# Fitting an antibody to a fungal hydrolase

How do you grip a surface where charged side chains sit beside greasy ones and exposed backbone? That was the problem posed by this site on an alpha/beta hydrolase fold-3 domain-containing protein from Fusarium oxysporum.

Target: MNKMFWDPSRVIIGGISAGAWVAASFTLQNHLNRITERRPPIAGQVLMIPCLAHVDCYKPQMKKMKNESISSYKTNVSAPMLSVEELRWFTSQLKIENPNVNDLKINPGNASPEQVKGMPPTVLGVVGLDPLRDEALLYGKMLAEAGVPTDVSLFLGLPHGFRSHEEKLSAFNRWDKVIEDGVGWILSGPLCSEFHVKT

Starting antibody Fv: VH: EVQLQQSGPELVKPGASVKVSCKASGYTFKNFGLYWVKQNHGESLEWIAYINAYRDDIFYNQKFQGKATVTLDKSSSTAFMHLNSLTSEDSAVYYCARQKLYFDFWGQGTLVTVSA VL: QAVVTQESALTTSPGETVTLTCRSSTGAVTEDHYVNWVQEKPDHLFSGLIGVTGARAPGVPARFSGSLTGDKAVLTITGAQTEDEAIYFCALREGNSQVFGGGTKLTVL

Predicted complex (target, then binder):
Amino acid sequence: MNKMFWDPSRVIIGGISAGAWVAASFTLQNHLNRITERRPPIAGQVLMIPCLAHVDCYKPQMKKMKNESISSYKTNVSAPMLSVEELRWFTSQLKIENPNVNDLKINPGNASPEQVKGMPPTVLGVVGLDPLRDEALLYGKMLAEAGVPTDVSLFLGLPHGFRSHEEKLSAFNRWDKVIEDGVGWILSGPLCSEFHVKT
Amino acid sequence: EVQLQQSGPELVKPGASVKVSCKASGYTFKNFGLYWVKQNHGESLEWIAYINAYRDDIFYNQKFQGKATVTLDKSSSTAFMHLNSLTSEDSAVYYCARQKLYFDFWGQGTLVTVSA
Amino acid sequence: QAVVTQESALTTSPGETVTLTCRSSTGAVTEDHYVNWVQEKPDHLFSGLIGVTGARAPGVPARFSGSLTGDKAVLTITGAQTEDEAIYFCALREGNSQVFGGGTKLTVL
Repeated sequence: MNKMFWDPSRVIIGGISAGAWVAASFTLQNHLNRITERRPPIAGQVLMIPCLAHVDCYKPQMKKMKNESISSYKTNVSAPMLSVEELRWFTSQLKIENPNVNDLKINPGNASPEQVKGMPPTVLGVVGLDPLRDEALLYGKMLAEAGVPTDVSLFLGLPHGFRSHEEKLSAFNRWDKVIEDGVGWILSGPLCSEFHVKT
Repeated sequence: EVQLQQSGPELVKPGASVKVSCKASGYTFKNFGLYWVKQNHGESLEWIAYINAYRDDIFYNQKFQGKATVTLDKSSSTAFMHLNSLTSEDSAVYYCARQKLYFDFWGQGTLVTVSA
Repeated sequence: QAVVTQESALTTSPGETVTLTCRSSTGAVTEDHYVNWVQEKPDHLFSGLIGVTGARAPGVPARFSGSLTGDKAVLTITGAQTEDEAIYFCALREGNSQVFGGGTKLTVL
């Protein structure tokens, strides 16, 4: 589909938390199927505090850790605003029994470097006090090492969903700027730099 | 409308340097990437460098590392390429080209001739 | 490092359909190569035709179409015209690099 009603050079997919999970899954599936469906790539994706795998499908990410005990899933088990218990409750509402770790529709974070090669520019927003922190950082690292333009911002010391906190925090401006600047960056046609986490 | 206007031809001696300019008009300069491309004697094309003015990112073809230096003047929407230590092998036509999904607009080319 | 190969020359006649190909030494040409086609007319007049395999640049006639066929990228000119006599380059993106083919000189007699 060439320039009918859509300009794919201007399409950005994004979301926050579970919305970012859907966005990451869609972007990966669109990428993996482009050849057979002859679709142009989208301009990029913006994934803020994403889920990237079902909680029962974390084995591949745990193998990438030096020690499983240092994983944010274990060290942030009681994190404010999203605990591991709450995360498991939310994922149970999907009603997926015995999730397949290799099902990339559910587990985009379990993709291989070869599978993500050629994916569109990606912005990741990550918070420090989050069970999901490390899976997002691992995904960003894999994308960058596979040659995908990847922009990662880490909000140290902040919890999942802090942007909706009742009190105005100075970090709200940075959150909004990361998204606004990220969209402009995606649309500028970026190339891949070395993996770097902005704090 | 969209135009990439390059500087005129250069005739220089071996060992000299040259600075080629590419002035963009008709679009928002920081929203598109810009390539520098070399064409040897009407034959092959080689990319030299890529510029993204949004964050001032510059990427070089390894073959041209040390040979080419690219800079920007965002206030004038102009990219520059400096070629140093010129030899006869640097004699070519040099282009700037805009790209997002496609190479849609090219400069008219700058002929650089290196002659003793 | 990839070598991108095109036919060196092709001859066609007005009204005929002609197909130009673009191959990579490293394997099949895919959508991840973001294939571009560029036209060079006399006196170094370059213009973009096609990007992302098959997306026509603004103002490019509908007789130009791009696709992937088997392991290669293809530019098709349906109903060639005398003004289509030019050199056609494909370009493949690999990582941060743009790799150009050697160009195909199309003659329209």

H: and L: mark the antibody's heavy and light chains, each numbered sequentially; unprefixed residues belong to the target. All structures and binding changes came from computed predictions, not measurements.

## H:Phe59 to Leu, L:Ala55 to Leu

With these changes, the predicted complex was far less stable. In CDR-H2, H:Leu59 still met Leu191 and Cys192, while L:Leu55 newly reached Pro8. Light-chain hydrogen bonds to Arg34 and Gly118 disappeared, but the contacts offered no clear culprit.

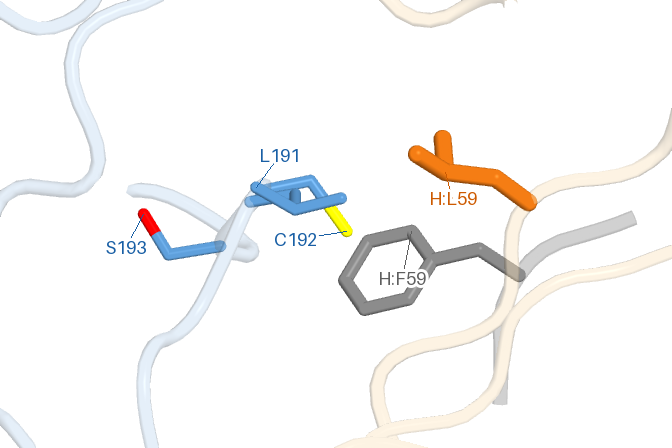
H:Phe59 to Leu near Leu191, Cys192 and Ser193, with the old side chain gray, the new orange and the target blue. The close-ups each come from a single predicted structure, whose polar contacts are dashed; the text counts only contacts that most of the models share.

## H:Asn31 to His, H:Gln99 to His

Introduced together, these changes improved predicted binding. H:His31 in CDR-H1 only grazed Leu187, and position 99 in CDR-H3 still lacked a steady partner. The same light-chain hydrogen bonds vanished here too, and the gain went unexplained. This design became the parent sequence.

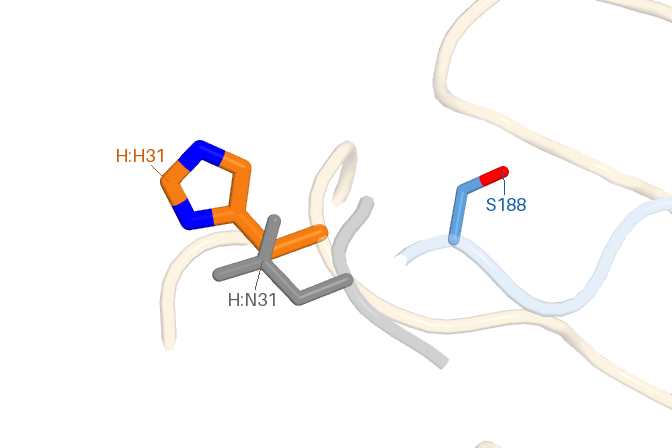
H:Asn31 to His beside Ser188.

## H:Tyr54 to Gln, H:Phe59 to Val

This pair gave a severely compromised predicted affinity. H:Tyr54 had hydrogen-bonded to Asp181 and lain against Gly184, Trp185 and Ser188, while H:Phe59 covered Leu191. Without these CDR-H2 rings, the antibody could not be placed reliably, perhaps because too little contact surface remained.

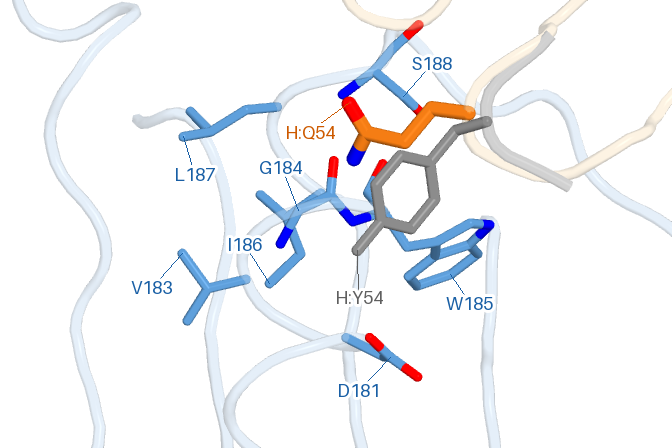
H:Tyr54 to Gln, laid onto the earlier pose, near Asp181, Trp185 and Ser188.

## H:Lys100 to Met, L:Asp32 to Glu

Here computed affinity fell far below that of the parent sequence. H:Met100 kept Leu187 and added Arg10, but carried no charge. In CDR-L1, the longer L:Glu32 left Arg34 for Lys117, and L:Glu31 took over the salt bridge. Either change could have been responsible.

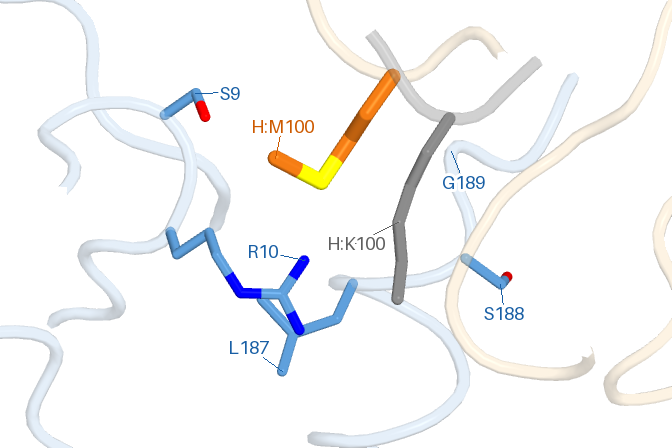
H:Lys100 to Met among Ser9, Arg10 and Leu187.

## H:Asn52 to Asp, H:Tyr54 to His

Once the antibody acquired these changes, the modelled complex was more stable. The pose shifted: position 52 traded its hydrogen bond to Ser188 for one to Trp185, and H:His54 bonded to Asp151 while resting against Asp181 and Trp185. H:Lys30 and H:His31 also engaged Asp181. This better pairing with the acids plausibly helped, and both changes joined the parent sequence.

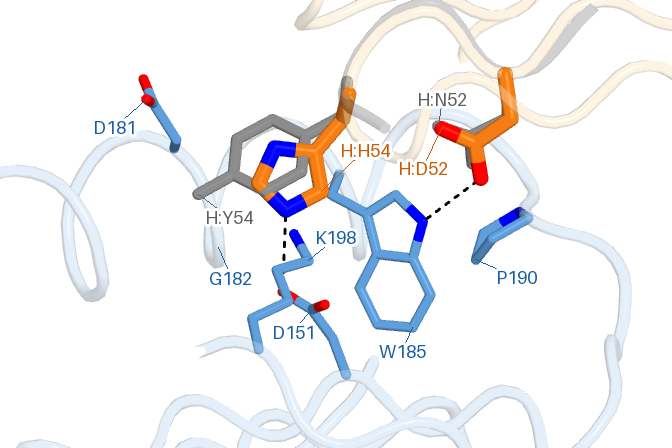
H:Tyr54 to His and H:Asn52 to Asp near Asp151, Asp181 and Trp185, with the old binder laid onto the new pose.

## H:Arg55 to Glu, H:Asp57 to Leu

These changes badly impaired predicted binding, leaving no trustworthy pose. H:Arg55 had formed a salt bridge with Asp151, leaned on Trp185 and bonded to Ser193 and the Thr150 backbone; H:Asp57 had also bonded to Ser193. Reversing a charge beside Asp151 was the likelier problem.

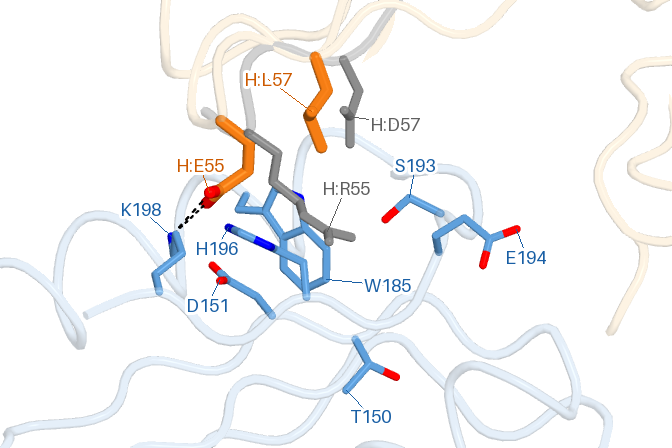
H:Arg55 to Glu and H:Asp57 to Leu near Asp151, Trp185 and Ser193.

## H:Lys30 to Arg, H:Tyr50 to Leu

With this pair, predicted affinity was roughly conserved, and the parent sequence stayed. H:Arg30 preserved the salt bridge to Asp181. H:Leu50 retained Leu191 but lost the hydrogen bond to the Gly189 backbone, suggesting that bond was dispensable.

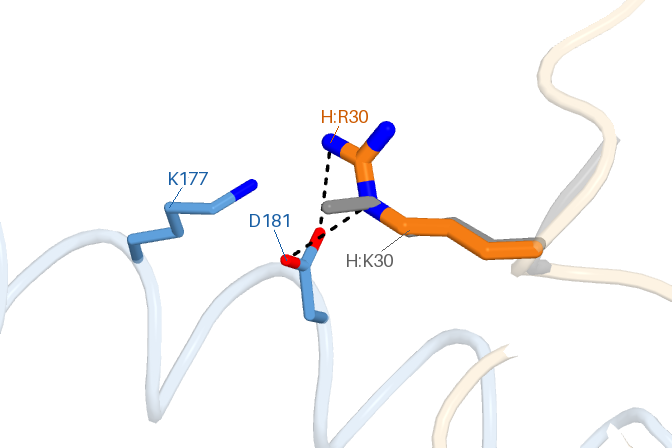
H:Lys30 to Arg beside Lys177 and Asp181.

## H:His54 to Arg, H:Leu101 to Ala

Computed affinity dropped steeply in this design, and its placement was uncertain. Arginine might suit the nearby acids, but it replaced a compact ring against Trp185. Alanine, meanwhile, removed most of the CDR-H3 side chain that had touched Ser9 and Arg10.

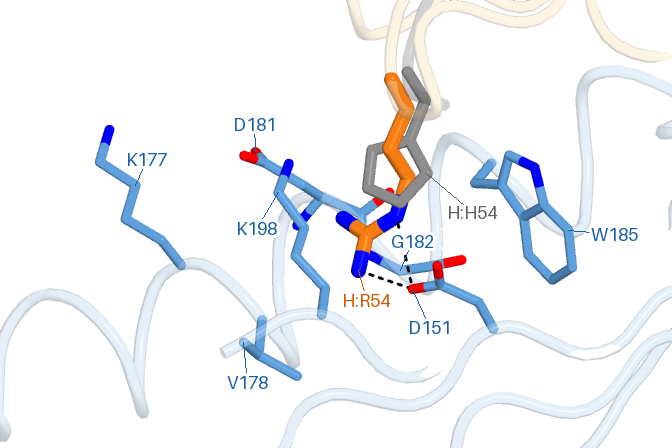
H:His54 to Arg near Asp151, Asp181 and Trp185.

## H:Tyr50 to His, H:Phe59 to Tyr

Given these changes, the complex was predicted to be much less stable, with no dependable pose. Both original rings had rested against Leu191, with H:Phe59 extending over Cys192 and Ser193. Both replacements were more polar, which may have suited that greasy patch poorly.

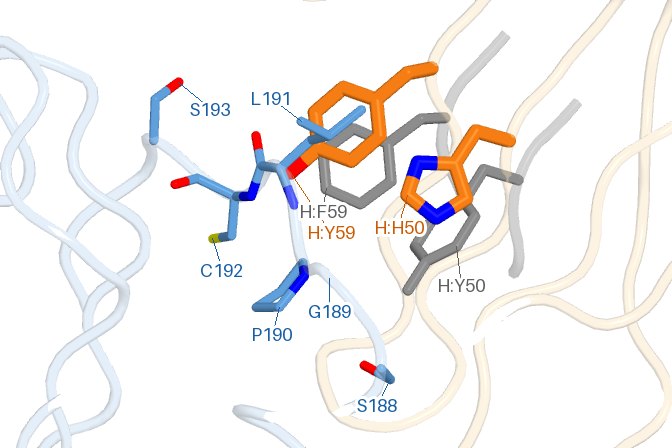
H:Phe59 to Tyr and H:Tyr50 to His around Gly189, Leu191 and Cys192.

## H:His54 to Glu, L:Glu31 to Trp

This combination greatly weakened modelled binding. L:Trp31 added Pro41 to the existing contacts with Arg39 and Pro40. However, H:Glu54 lost Asp151 and Trp185 and put negative charge near Asp181, which also lost its hydrogen bond from H:His31. Repulsion probably contributed.

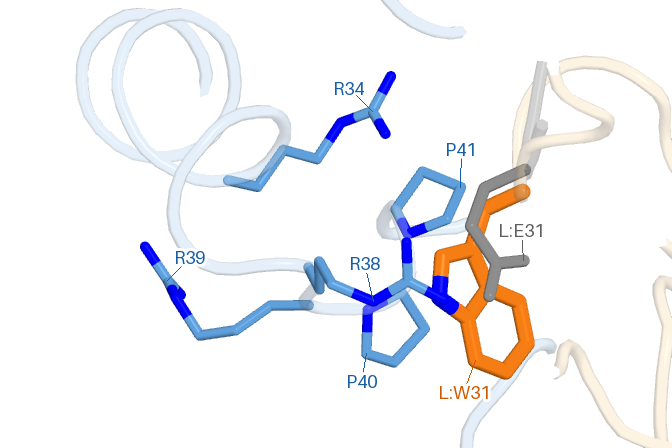
L:Glu31 to Trp beside Arg39, Pro40 and Pro41.

## L:Glu31 to Asp, L:Tyr34 to Arg

These CDR-L1 changes left predicted affinity about level, and neither was kept. L:Asp31 moved from Arg39 and Pro40 to Pro41, which L:Arg34 abandoned, merely brushing Gly189. This edge of the interface seemed accommodating.

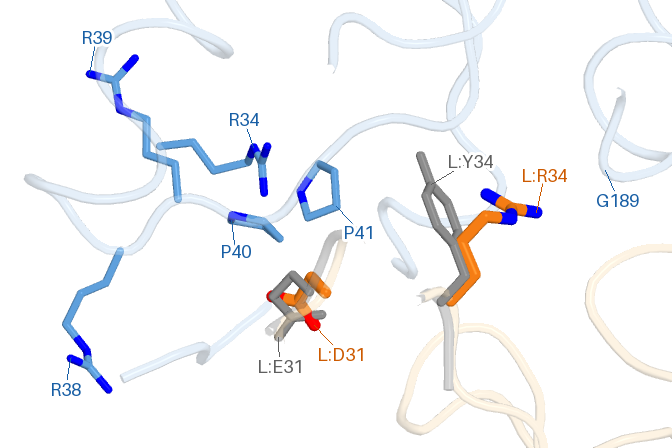
L:Glu31 to Asp and L:Tyr34 to Arg near Arg39, Pro41 and Gly189.

## H:Leu101 to Gln, L:Tyr34 to Phe

This design approximately matched the parent sequence in computed affinity and did not replace it. H:Gln101 lost Arg10 but stayed against Ser9 and bonded to its backbone, perhaps a fair exchange. L:Phe34 held Pro41 without needing a hydroxyl.

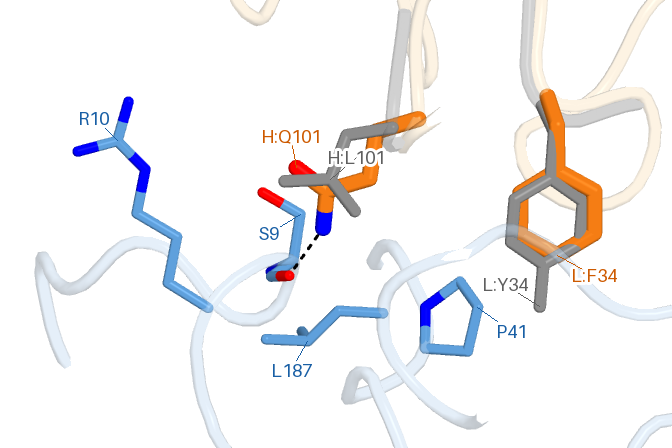
H:Leu101 to Gln and L:Tyr34 to Phe near Ser9, Arg10 and Pro41.

## H:His54 to Tyr, H:Lys100 to Arg

With both changes, the modelled complex was about as stable as before, so the parent sequence stood. Tyrosine reproduced histidine's contacts and added a hydrogen bond to Lys198, while H:Arg100 touched Ser188 as well as Leu187. Either ring apparently fitted position 54.

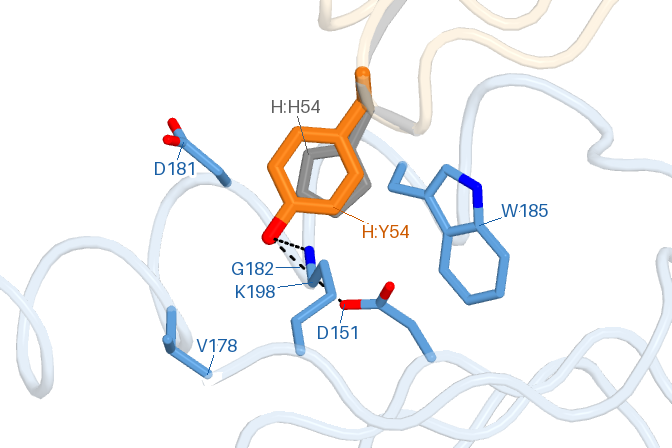
H:His54 to Tyr among Asp151, Asp181, Trp185 and Lys198.

## H:His54 to Ala, L:Tyr34 to Gln

Together, these changes sharply reduced predicted binding. Neither new residue held a steady contact, and neighboring CDR-H2 hydrogen bonds to Thr150 and Ser193 disappeared. Because an earlier design had tolerated losing the L:Tyr34 ring, suspicion fell mainly on H:Ala54.

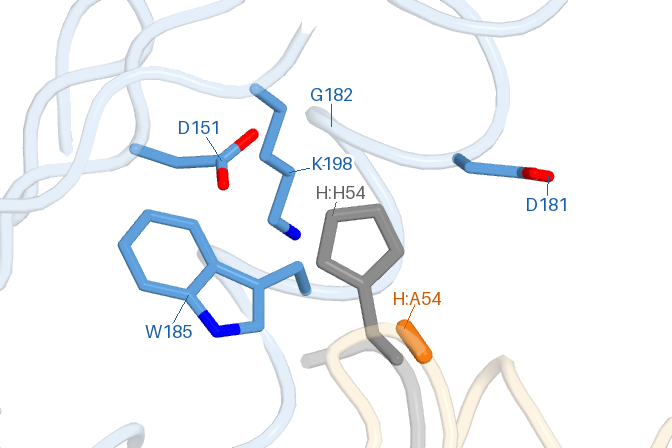
H:His54 to Ala near Asp151, Asp181 and Trp185.

## H:Asp57 to Leu, H:Lys100 to Arg

This pair raised predicted affinity and entered the parent sequence. H:Leu57 gave up the hydrogen bond to Ser193, and H:Arg100 remained against Leu187. H:Arg55 exchanged its Asp151 salt bridge for a bond to the Leu191 backbone. The contacts did not clearly explain the gain, but the result pointed to H:Glu55 as the trouble in the earlier H:Leu57 design.

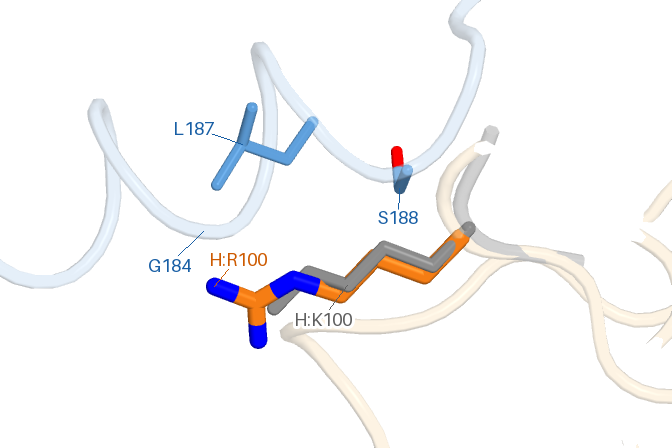
H:Lys100 to Arg beside Gly184, Leu187 and Ser188.

## H:His31 to Lys, H:Phe59 to Trp

Computed affinity decreased relative to the parent sequence. H:Lys31 lost Asp181 and Gly184, while the bulkier H:Trp59 kept Leu191 and Cys192 but lost Ser193. The pose shifted and the salt bridge from H:Lys30 to Asp181 broke, a loss that extra contacts around Leu191 apparently could not offset.

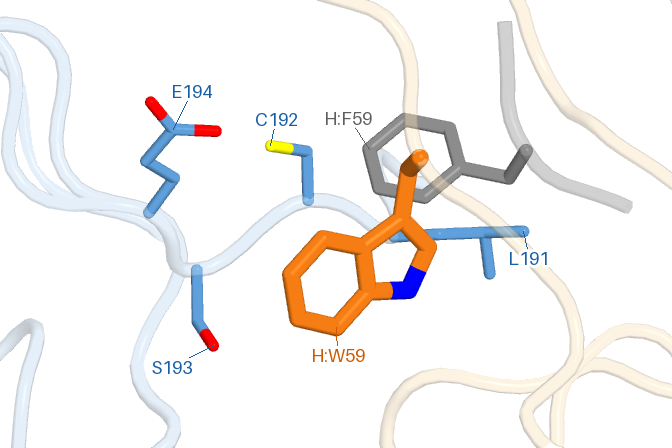
H:Phe59 to Trp near Leu191, Cys192 and Ser193.

## What the predictions favored

The best design carried H:His31, H:Asp52, H:His54, H:Leu57, H:His99 and H:Arg100, with the light chain unchanged. Its interface was confidently modelled and its predicted binding far exceeded the start's.

Final sequence: VH: EVQLQQSGPELVKPGASVKVSCKASGYTFKHFGLYWVKQNHGESLEWIAYIDAHRDLIFYNQKFQGKATVTLDKSSSTAFMHLNSLTSEDSAVYYCARHRLYFDFWGQGTLVTVSA VL: QAVVTQESALTTSPGETVTLTCRSSTGAVTEDHYVNWVQEKPDHLFSGLIGVTGARAPGVPARFSGSLTGDKAVLTITGAQTEDEAIYFCALREGNSQVFGGGTKLTVL

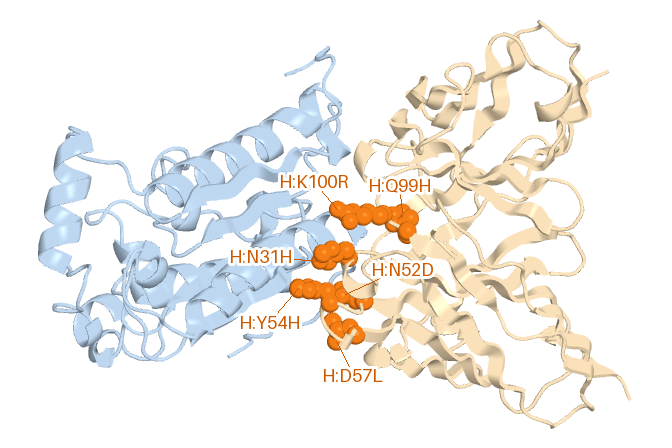
The whole final complex, with the target pale blue, the binder pale orange and side chains differing from the start as orange spheres.

Changes always came in pairs, so individual preferences remained inferences. Around Asp151, Asp181 and Trp185, the predictions favored a hydrogen-bonding ring at H:54, histidine or tyrosine, supported by a positive charge at H:30, histidine at H:31, aspartate at H:52 and arginine at H:55. Over Leu191 and Cys192, they favored phenylalanine at H:59 and tyrosine or leucine at H:50.

In CDR-H3, H:His99 ultimately bonded to the Ser188 backbone, arginine or lysine suited H:100 beside Leu187, and leucine or glutamine suited H:101 beside Ser9. L:Asp32 paired with Arg34, while L:31 and L:34 allowed some variety.

The predictions argued against acids at H:54 or H:55, losing the ring at H:54, and replacing H:Phe59. Above all, they favored engaging the acidic patch and covering Leu191 at the same time.